Researcher: A lone arginine stands among the many acidic side chains at this site on the HMA domain-containing protein from Bacillaceae. The binder is an antibody Fv.

The target sequence is MAEKTIYVREAVDGKPIQEIENILNQMNGIERVLIDTDDGEVKIEFDEEKVSTDQIISALKQHEFHL

The starting design is VH: QVQLQESGPGLVKPSETLSLTCTVSGGPKISGRFPWGWIRQPPGKGLEWIGSIYNAESTYYNPSLKSRVTISVDTSKNQFSLKMNSMTAADTAVYYCAREDYVLTLKGSYYMSFYIKYWGQGTLVTVSS VL: QSALTQPPSVSGAPGQRVAISCTGSSANVGALQDAHWYQQLPRTAPKLLIYGNRYRPSGVPDRFSGSQSGTSASLVITGLQPEDEADYFCQSAKGESSRWVFGTGTKVTVL

A model of the two together, with the target as the first chain:
Amino acid sequence: MAEKTIYVREAVDGKPIQEIENILNQMNGIERVLIDTDDGEVKIEFDEEKVSTDQIISALKQHEFHL
Amino acid sequence: QVQLQESGPGLVKPSETLSLTCTVSGGPKISGRFPWGWIRQPPGKGLEWIGSIYNAESTYYNPSLKSRVTISVDTSKNQFSLKMNSMTAADTAVYYCAREDYVLTLKGSYYMSFYIKYWGQGTLVTVSS
Amino acid sequence: QSALTQPPSVSGAPGQRVAISCTGSSANVGALQDAHWYQQLPRTAPKLLIYGNRYRPSGVPDRFSGSQSGTSASLVITGLQPEDEADYFCQSAKGESSRWVFGTGTKVTVL
């Protein structure tokens, strides 16, 4: 069990948040997602044996989110 | 700094309808993304969820109250409202409006776990017998 | 329907550690996978203290911490201060249904 906190510039609006949640839901090993819409804080709990921090960051950047 | 302010009568007669409005200011406008809720607390007692609204077609109620509660939203005024019919002395409480948020859980079953991010100041409603 | 069980009261001297348990029924074991906590100072509205078992919103001191194990959640206050004297409620809610459940509440007294 690992945890990563990132800030996503777009995660202050409903549609970008839904896209982020959809991206993460498709990744095997993501366990919990907490998004603070006030400042775009995204906390991600994941199984580090199934997915890495780099994979999470890459997936979001591939969908053009700004980290 | 989201602020929520309840408004409405502080005194309601038995059998009448309570009508409360929550005005949202200082932050994002009411949209369909996050629910907005009503909670009550009888004096000196615990907290009870009344219901939550995303939008006109997505409204959820405590089953014990569902038959007499209606929650609605007016996005043009950035307000949401509570109507509760057939008030009795047991309904005397401080009523809070709230902005909710959630934790998304993906391990096992997909589900959302809701919590209250911002509470209103609360308004005491007394039902006189 | 059944509230989450909390002790009615706990007390401690300034600087001490107090812990508040929050227990779900065995029939609702999954109801405490995500516990949330509120502090209610006398004659005020509740305020979010902990969400998602252990996360503090901005402005909540790190002497407040939360954890979850099995059917129980716990709120711990270290370095107890006089201003921590308040009622504390745990809460869980799952999905869109009537699964909103508050704890019975715990009064913290600072001696």

How do they meet?

Modeller: That arginine, target Arg32, lies on a strand that CDR-H3 follows backbone to backbone. HC and LC mark the binder's heavy and light chains, and numbering is sequential along each chain. All structures and outcomes here are computed, with no experiment to confirm them.

Researcher: With that design as the baseline, which way does binding move for HC Lys107→Arg plus LC Arg54→Ser?

Modeller: It is predicted to deteriorate. In CDR-H3, HC Arg107 keeps the backbone hydrogen bond to target Glu31 and adds a salt bridge, though HC Leu106 loses its side contact there. In CDR-L2, serine gives up the salt bridges to target Glu3 and Glu45. Either change could be responsible.

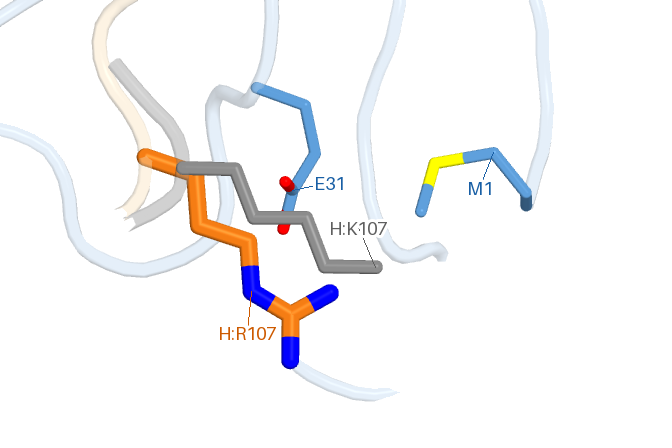
HC Lys107→Arg near target Met1 and Glu31, with the old side chain gray, the new one orange and target residues blue. Throughout, dashed lines are the polar contacts of just the one model drawn; only those that persist from model to model count as bonds in the text.

Researcher: Should I prioritize LC Gln33→Asn with LC Arg54→His?

Modeller: There is no particular reason to, as predicted binding is about the same. LC Gln33, in CDR-L1, only grazes target Arg32, and asparagine makes no lasting contact. Histidine replaces the salt bridges with a hydrogen bond to target Glu3, suggesting that those charge pairs are dispensable.

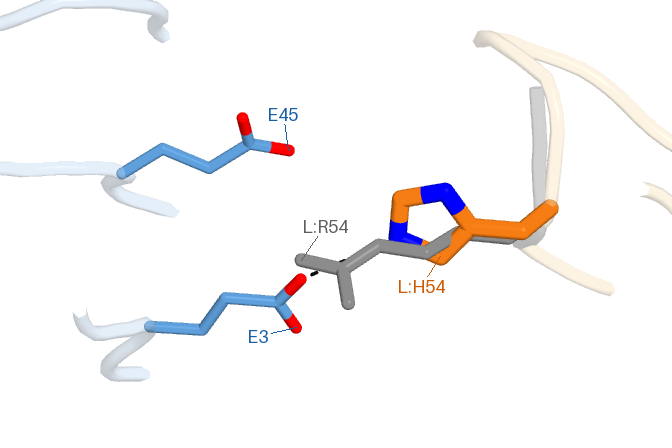
LC Arg54→His beside target Glu3 and Glu45.

Researcher: Good or bad for binding: HC Arg99→Met with HC Lys107→Met?

Modeller: Bad, in the prediction. At the base of CDR-H3, HC Arg99 hydrogen-bonds to target Thr37 and pairs with Asp38, and methionine does neither. HC Met107 still touches target Glu31 but loses the backbone bond, while HC Phe34 leaves target Ile17. Removing positive charge from this acidic surface plausibly hurts.

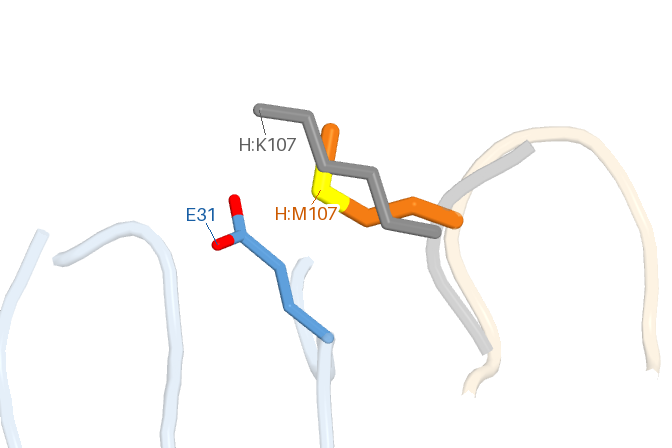
HC Lys107→Met beside target Glu31.

Researcher: What direction do HC Asp101→Ile and LC Tyr55→Asn take?

Modeller: Downward, with weaker binding expected. In CDR-H3, HC position 101 goes from brushing target Ile35 to resting against Asp36. In CDR-L2, LC Tyr55 covers target Glu3, Leu34 and Lys43 and hydrogen-bonds to Glu45, all of which asparagine scarcely reaches. Nearby contacts shift too, but losing the broad ring may outweigh the gains.

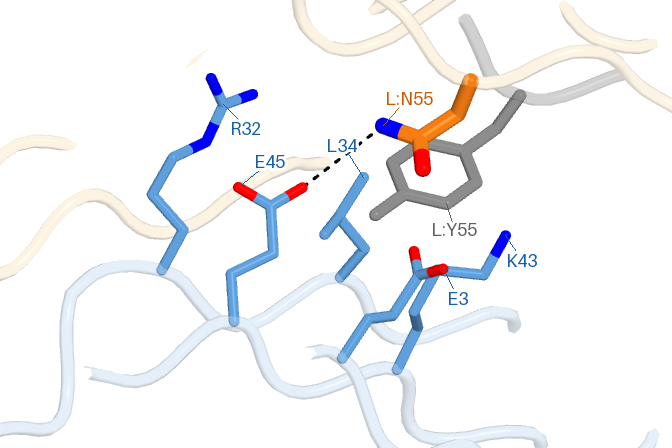
LC Tyr55→Asn among target Glu3, Arg32, Leu34, Lys43 and Glu45.

Researcher: Is HC Tyr102→Phe with HC Lys117→Asn worth making?

Modeller: No, predicted binding falls sharply. In the baseline's CDR-H3, HC Tyr102 hydrogen-bonds to target Glu21, and HC Lys117 bridges target Asp36 and Asp38. The changes remove a hydroxyl and a charge that suit those acids, but the complex cannot be modelled reliably, so the new contacts are unknown.

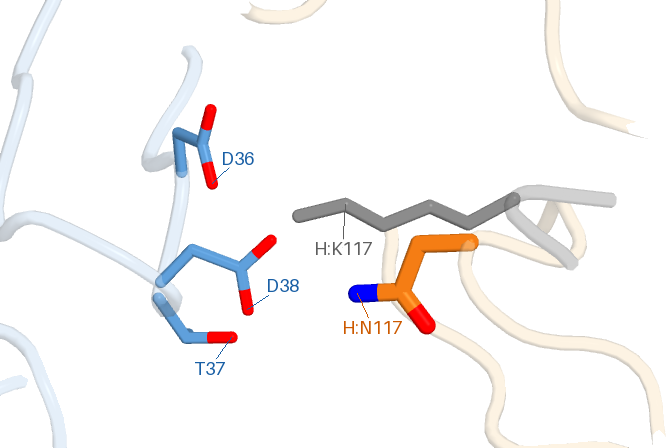
HC Lys117→Asn near target Asp36, Thr37 and Asp38.

Researcher: Are HC Phe34→Thr and HC Tyr118→Arg good or bad?

Modeller: Neither, by the prediction. In CDR-H1, threonine gives up the ring's contacts with target Ile17 and Thr37. At the end of CDR-H3, arginine trades tyrosine's hydrogen bond and packing with target Asp38 for a salt bridge, another reasonable way to meet a carboxylate.

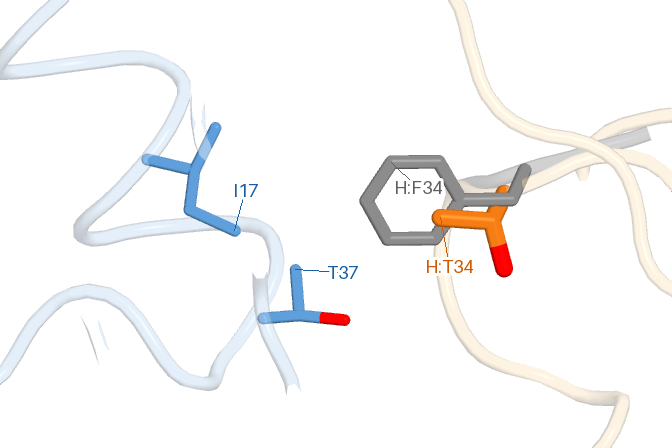
HC Phe34→Thr near target Ile17 and Thr37.

Researcher: Does binding move with HC Phe34→Ser and HC Val103→Ile?

Modeller: No real shift is predicted. Serine loses target Ile17 and just skims Thr37. In CDR-H3, HC Ile103 sits against target Leu34 as valine does, so this hydrophobic spot seems to accept an extra carbon.

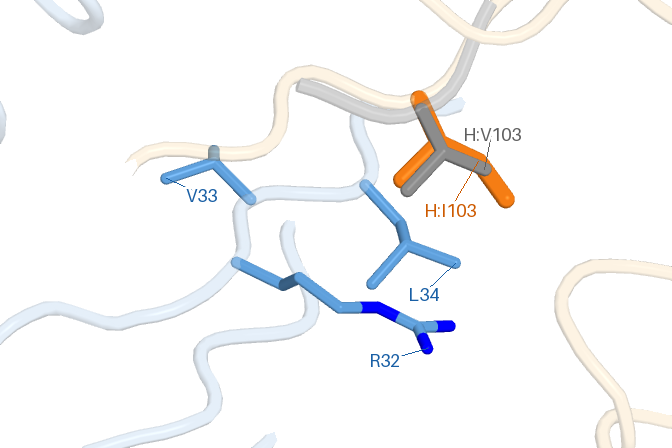
HC Val103→Ile beside target Arg32, Val33 and Leu34.

Researcher: Should LC Arg54→Lys with LC Ser98→Asn be a priority?

Modeller: Not especially, since computed binding stays level. Lysine keeps the charge but loses the salt bridges, only grazing target Glu45, which again suggests they matter little. LC position 98, in CDR-L3, has no stable target contact with either side chain.

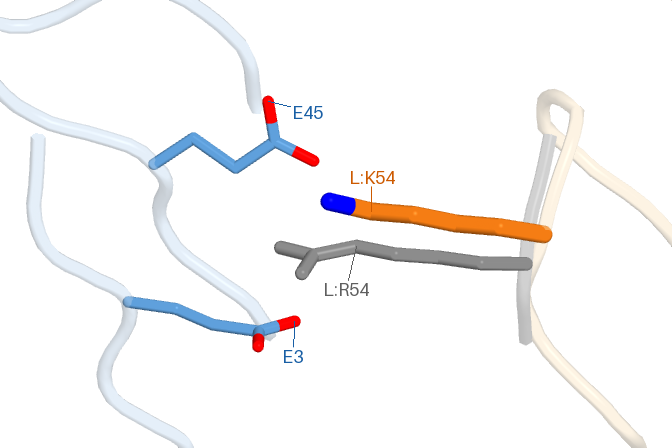
LC Arg54→Lys near target Glu3 and Glu45.

Researcher: Good or bad: HC Phe34→Thr by itself?

Modeller: Neither is predicted. Threonine leaves target Ile17 and retains only a faint touch on Thr37. With the change isolated, the ring appears to contribute little despite its contacts.

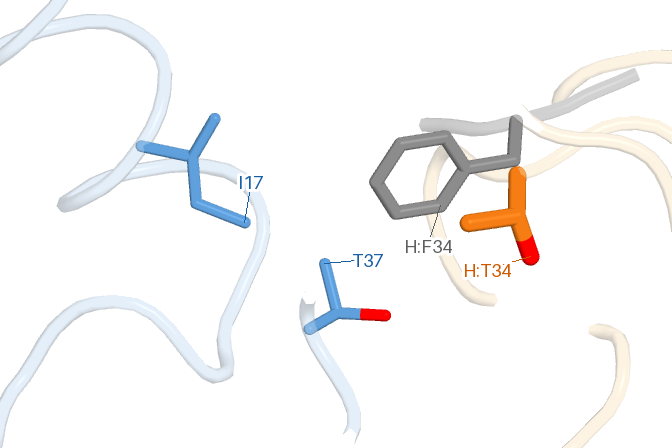
HC Phe34→Thr alone, with target Ile17 and Thr37.

Researcher: Which way for HC Arg99→Glu with LC Tyr55→Asn?

Modeller: Modelled binding weakens. Glutamate loses the bonds to target Thr37 and Asp38 and brings negative charge near an acidic loop. Asparagine keeps only target Leu34, and HC Thr105 slips off target Arg32. Both changes remove interactions, so their shares are unclear.

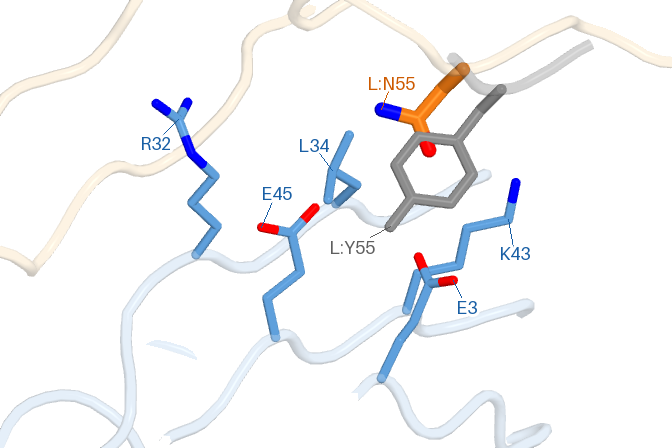
LC Tyr55→Asn with target Glu3, Arg32, Leu34, Lys43 and Glu45.

Researcher: Would you prioritize HC Val103→Thr with HC Leu104→Met?

Modeller: No, binding is expected to fall. Threonine still meets target Leu34, but puts a hydroxyl against a hydrophobic side chain. Methionine keeps the contact with target Glu21 and the backbone bond to Val33, and adds packing there. HC Phe34 and HC Thr105 lose target Ile17 and Arg32 respectively, so the loop may sit less well.

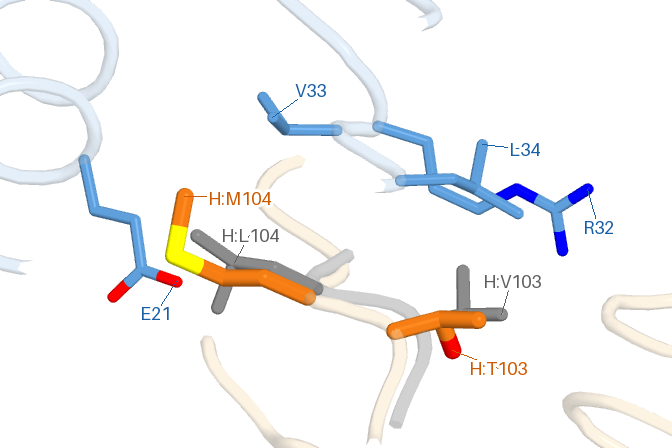
HC Leu104→Met and HC Val103→Thr beside target Glu21, Arg32, Val33 and Leu34.

Researcher: Good or bad: HC Thr105→Leu with LC Ala31→Asp?

Modeller: Good, according to the prediction, and this design becomes the baseline. In CDR-H3, leucine lies against target Arg32 as threonine does, perhaps covering its hydrocarbon stem better. LC position 31, in CDR-L1, has no persistent contact before or after. The contacts don't settle which change helps.

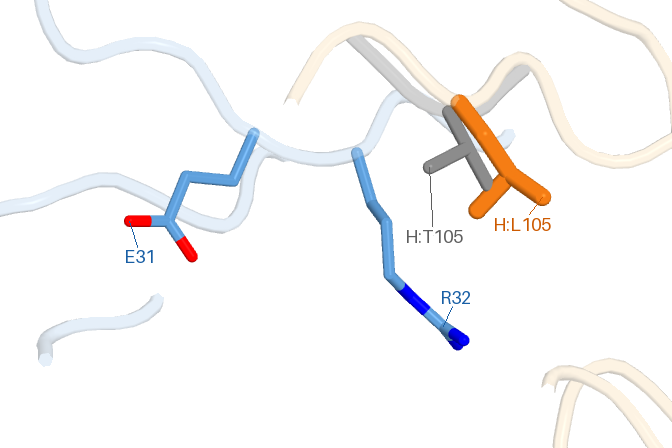
HC Thr105→Leu beside target Glu31 and Arg32.

Researcher: Where does LC Tyr55→Ile take binding?

Modeller: Downward, in the model. Tyrosine here hydrogen-bonds to target Glu3 and Glu45 and spreads over Glu3, Leu34 and Lys43, whereas isoleucine retains only Lys43. As with asparagine, the replacement seems to lack the reach of a ring tipped with a hydroxyl.

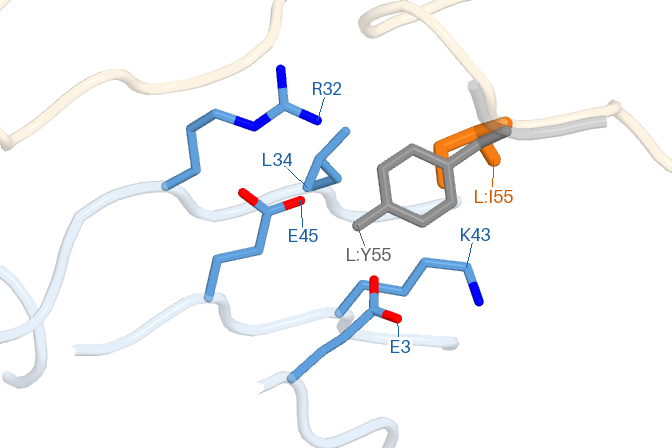
LC Tyr55→Ile among target Glu3, Arg32, Leu34, Lys43 and Glu45.

Researcher: Should I prioritize HC Arg33→Tyr with HC Leu105→Ile?

Modeller: Yes, predicted binding rises, and both changes enter the baseline. In CDR-H1, tyrosine stays against target Gly14 but drops arginine's contact with Gln18 and salt bridge to Glu21. Isoleucine stays on target Arg32. A flat ring may suit the exposed backbone at glycine, though the contacts don't explain the gain or assign it.

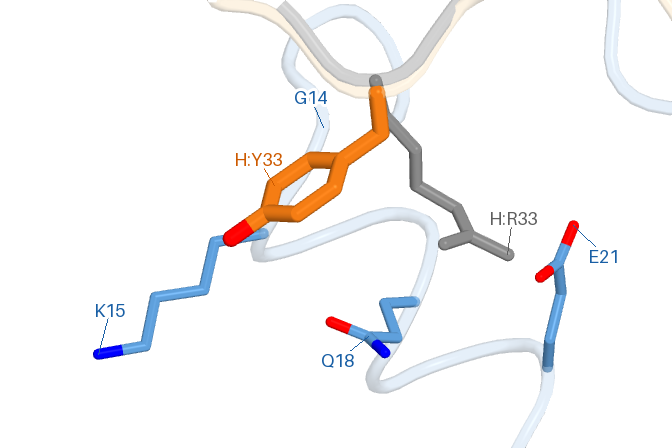
HC Arg33→Tyr near target Gly14, Lys15, Gln18 and Glu21.

Researcher: Are HC Leu106→Arg and LC Tyr55→Ile good or bad?

Modeller: Very bad, as predicted, with no trustworthy placement of the binder. In the baseline's CDR-H3, HC Leu106 nestles against target Asn25, Ile30 and Glu31 and bonds to the Glu31 backbone. The LC change alone costs less on the previous baseline, suggesting that a long, charged side chain in leucine's niche adds to the damage.

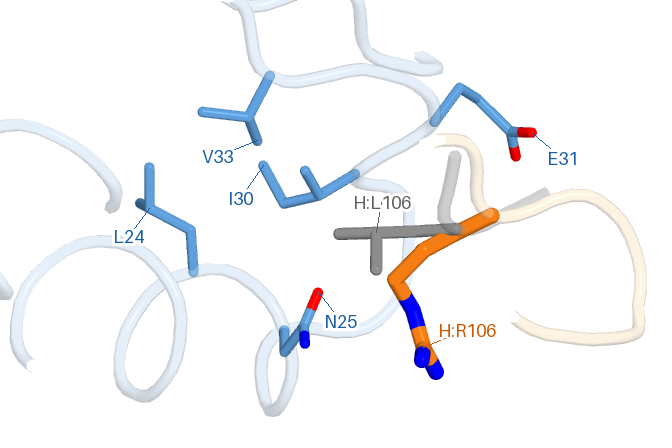
HC Leu106→Arg near target Leu24, Asn25, Ile30, Glu31 and Val33.

Researcher: How does binding respond to HC Asp101→Tyr with HC Leu104→His?

Modeller: It is predicted to deteriorate greatly. Tyrosine turns faint contacts into packing against target Ile17 and Thr37 and a hydrogen bond to Glu21. Histidine keeps target Glu21 and the backbone bond to Val33 but loses the packing there, and HC Tyr110 leaves target Asn25. The new rings may crowd the loop despite the added contacts.

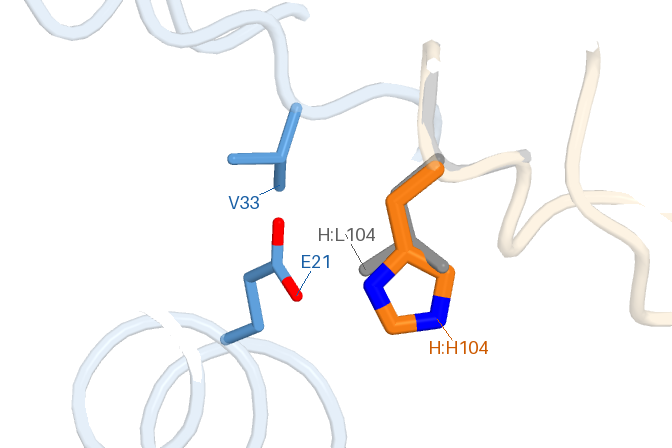
HC Leu104→His beside target Glu21 and Val33.

Researcher: Does HC Met112→Tyr deserve priority?

Modeller: Yes, binding is expected to rise, and the change joins the baseline. This CDR-H3 methionine has no regular target contact, while tyrosine hydrogen-bonds to target Glu21. It probably helps by giving that carboxylate another donor at no cost to existing contacts.

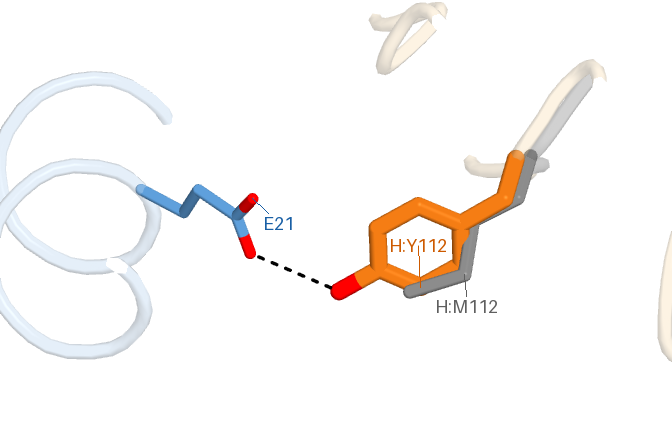
HC Met112→Tyr beside target Glu21.

Researcher: Good or bad: HC Lys117→Phe?

Modeller: Very bad, by the prediction. The salt bridges to target Asp36 and Asp38 vanish, and phenylalanine finds no partner. HC Tyr33 gains contacts with target Ile17 and Glu21 without making up the loss. Together with the earlier asparagine design, this points to a need for positive charge here.

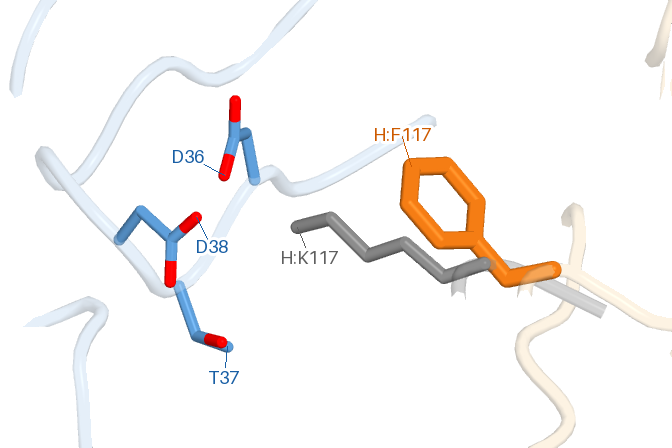
HC Lys117→Phe near target Asp36, Thr37 and Asp38.

Researcher: Which design is best overall?

Modeller: The one carrying HC Arg33→Tyr, HC Thr105→Ile, HC Met112→Tyr and LC Ala31→Asp. Its interface is confidently modelled, and it is predicted to bind far better than the start.

Its sequence is VH: QVQLQESGPGLVKPSETLSLTCTVSGGPKISGYFPWGWIRQPPGKGLEWIGSIYNAESTYYNPSLKSRVTISVDTSKNQFSLKMNSMTAADTAVYYCAREDYVLILKGSYYYSFYIKYWGQGTLVTVSS VL: QSALTQPPSVSGAPGQRVAISCTGSSANVGDLQDAHWYQQLPRTAPKLLIYGNRYRPSGVPDRFSGSQSGTSASLVITGLQPEDEADYFCQSAKGESSRWVFGTGTKVTVL

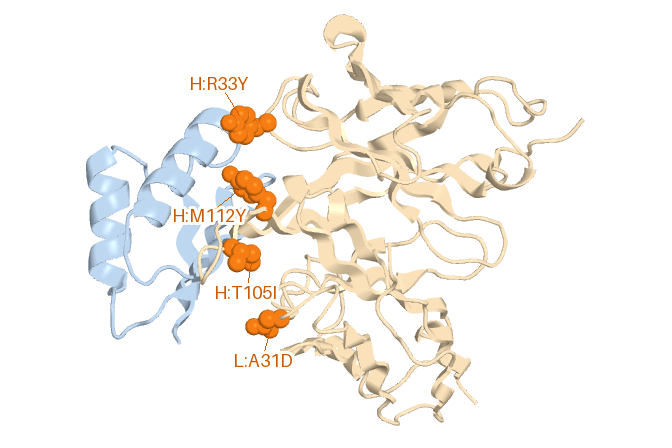
The whole final complex, with the target pale blue, the binder pale orange and side chains that differ from the start as orange spheres.

Researcher: What does this target want from a binder?

Modeller: The predictions most clearly favor lysine at HC 117 for target Asp36 and Asp38, tyrosine at LC 55 across the strands, and tyrosine at HC 112 for target Glu21. Each rests on an isolated change.

Paired changes give less certain support to aliphatic side chains at HC 103 to 106, with leucine at 104 and 106, and to backbone bonds with target Glu31 and Val33. They also favor keeping HC Arg99, HC Tyr102 and HC Lys107, along with the adopted HC Tyr33 and LC Asp31. HC 34 tolerates small polar residues, and LC 54 appears to accept histidine or lysine.

The predictions argue against stripping positive charge from beside the aspartates, shrinking LC Tyr55, or putting polar or charged side chains into the aliphatic stretch of CDR-H3.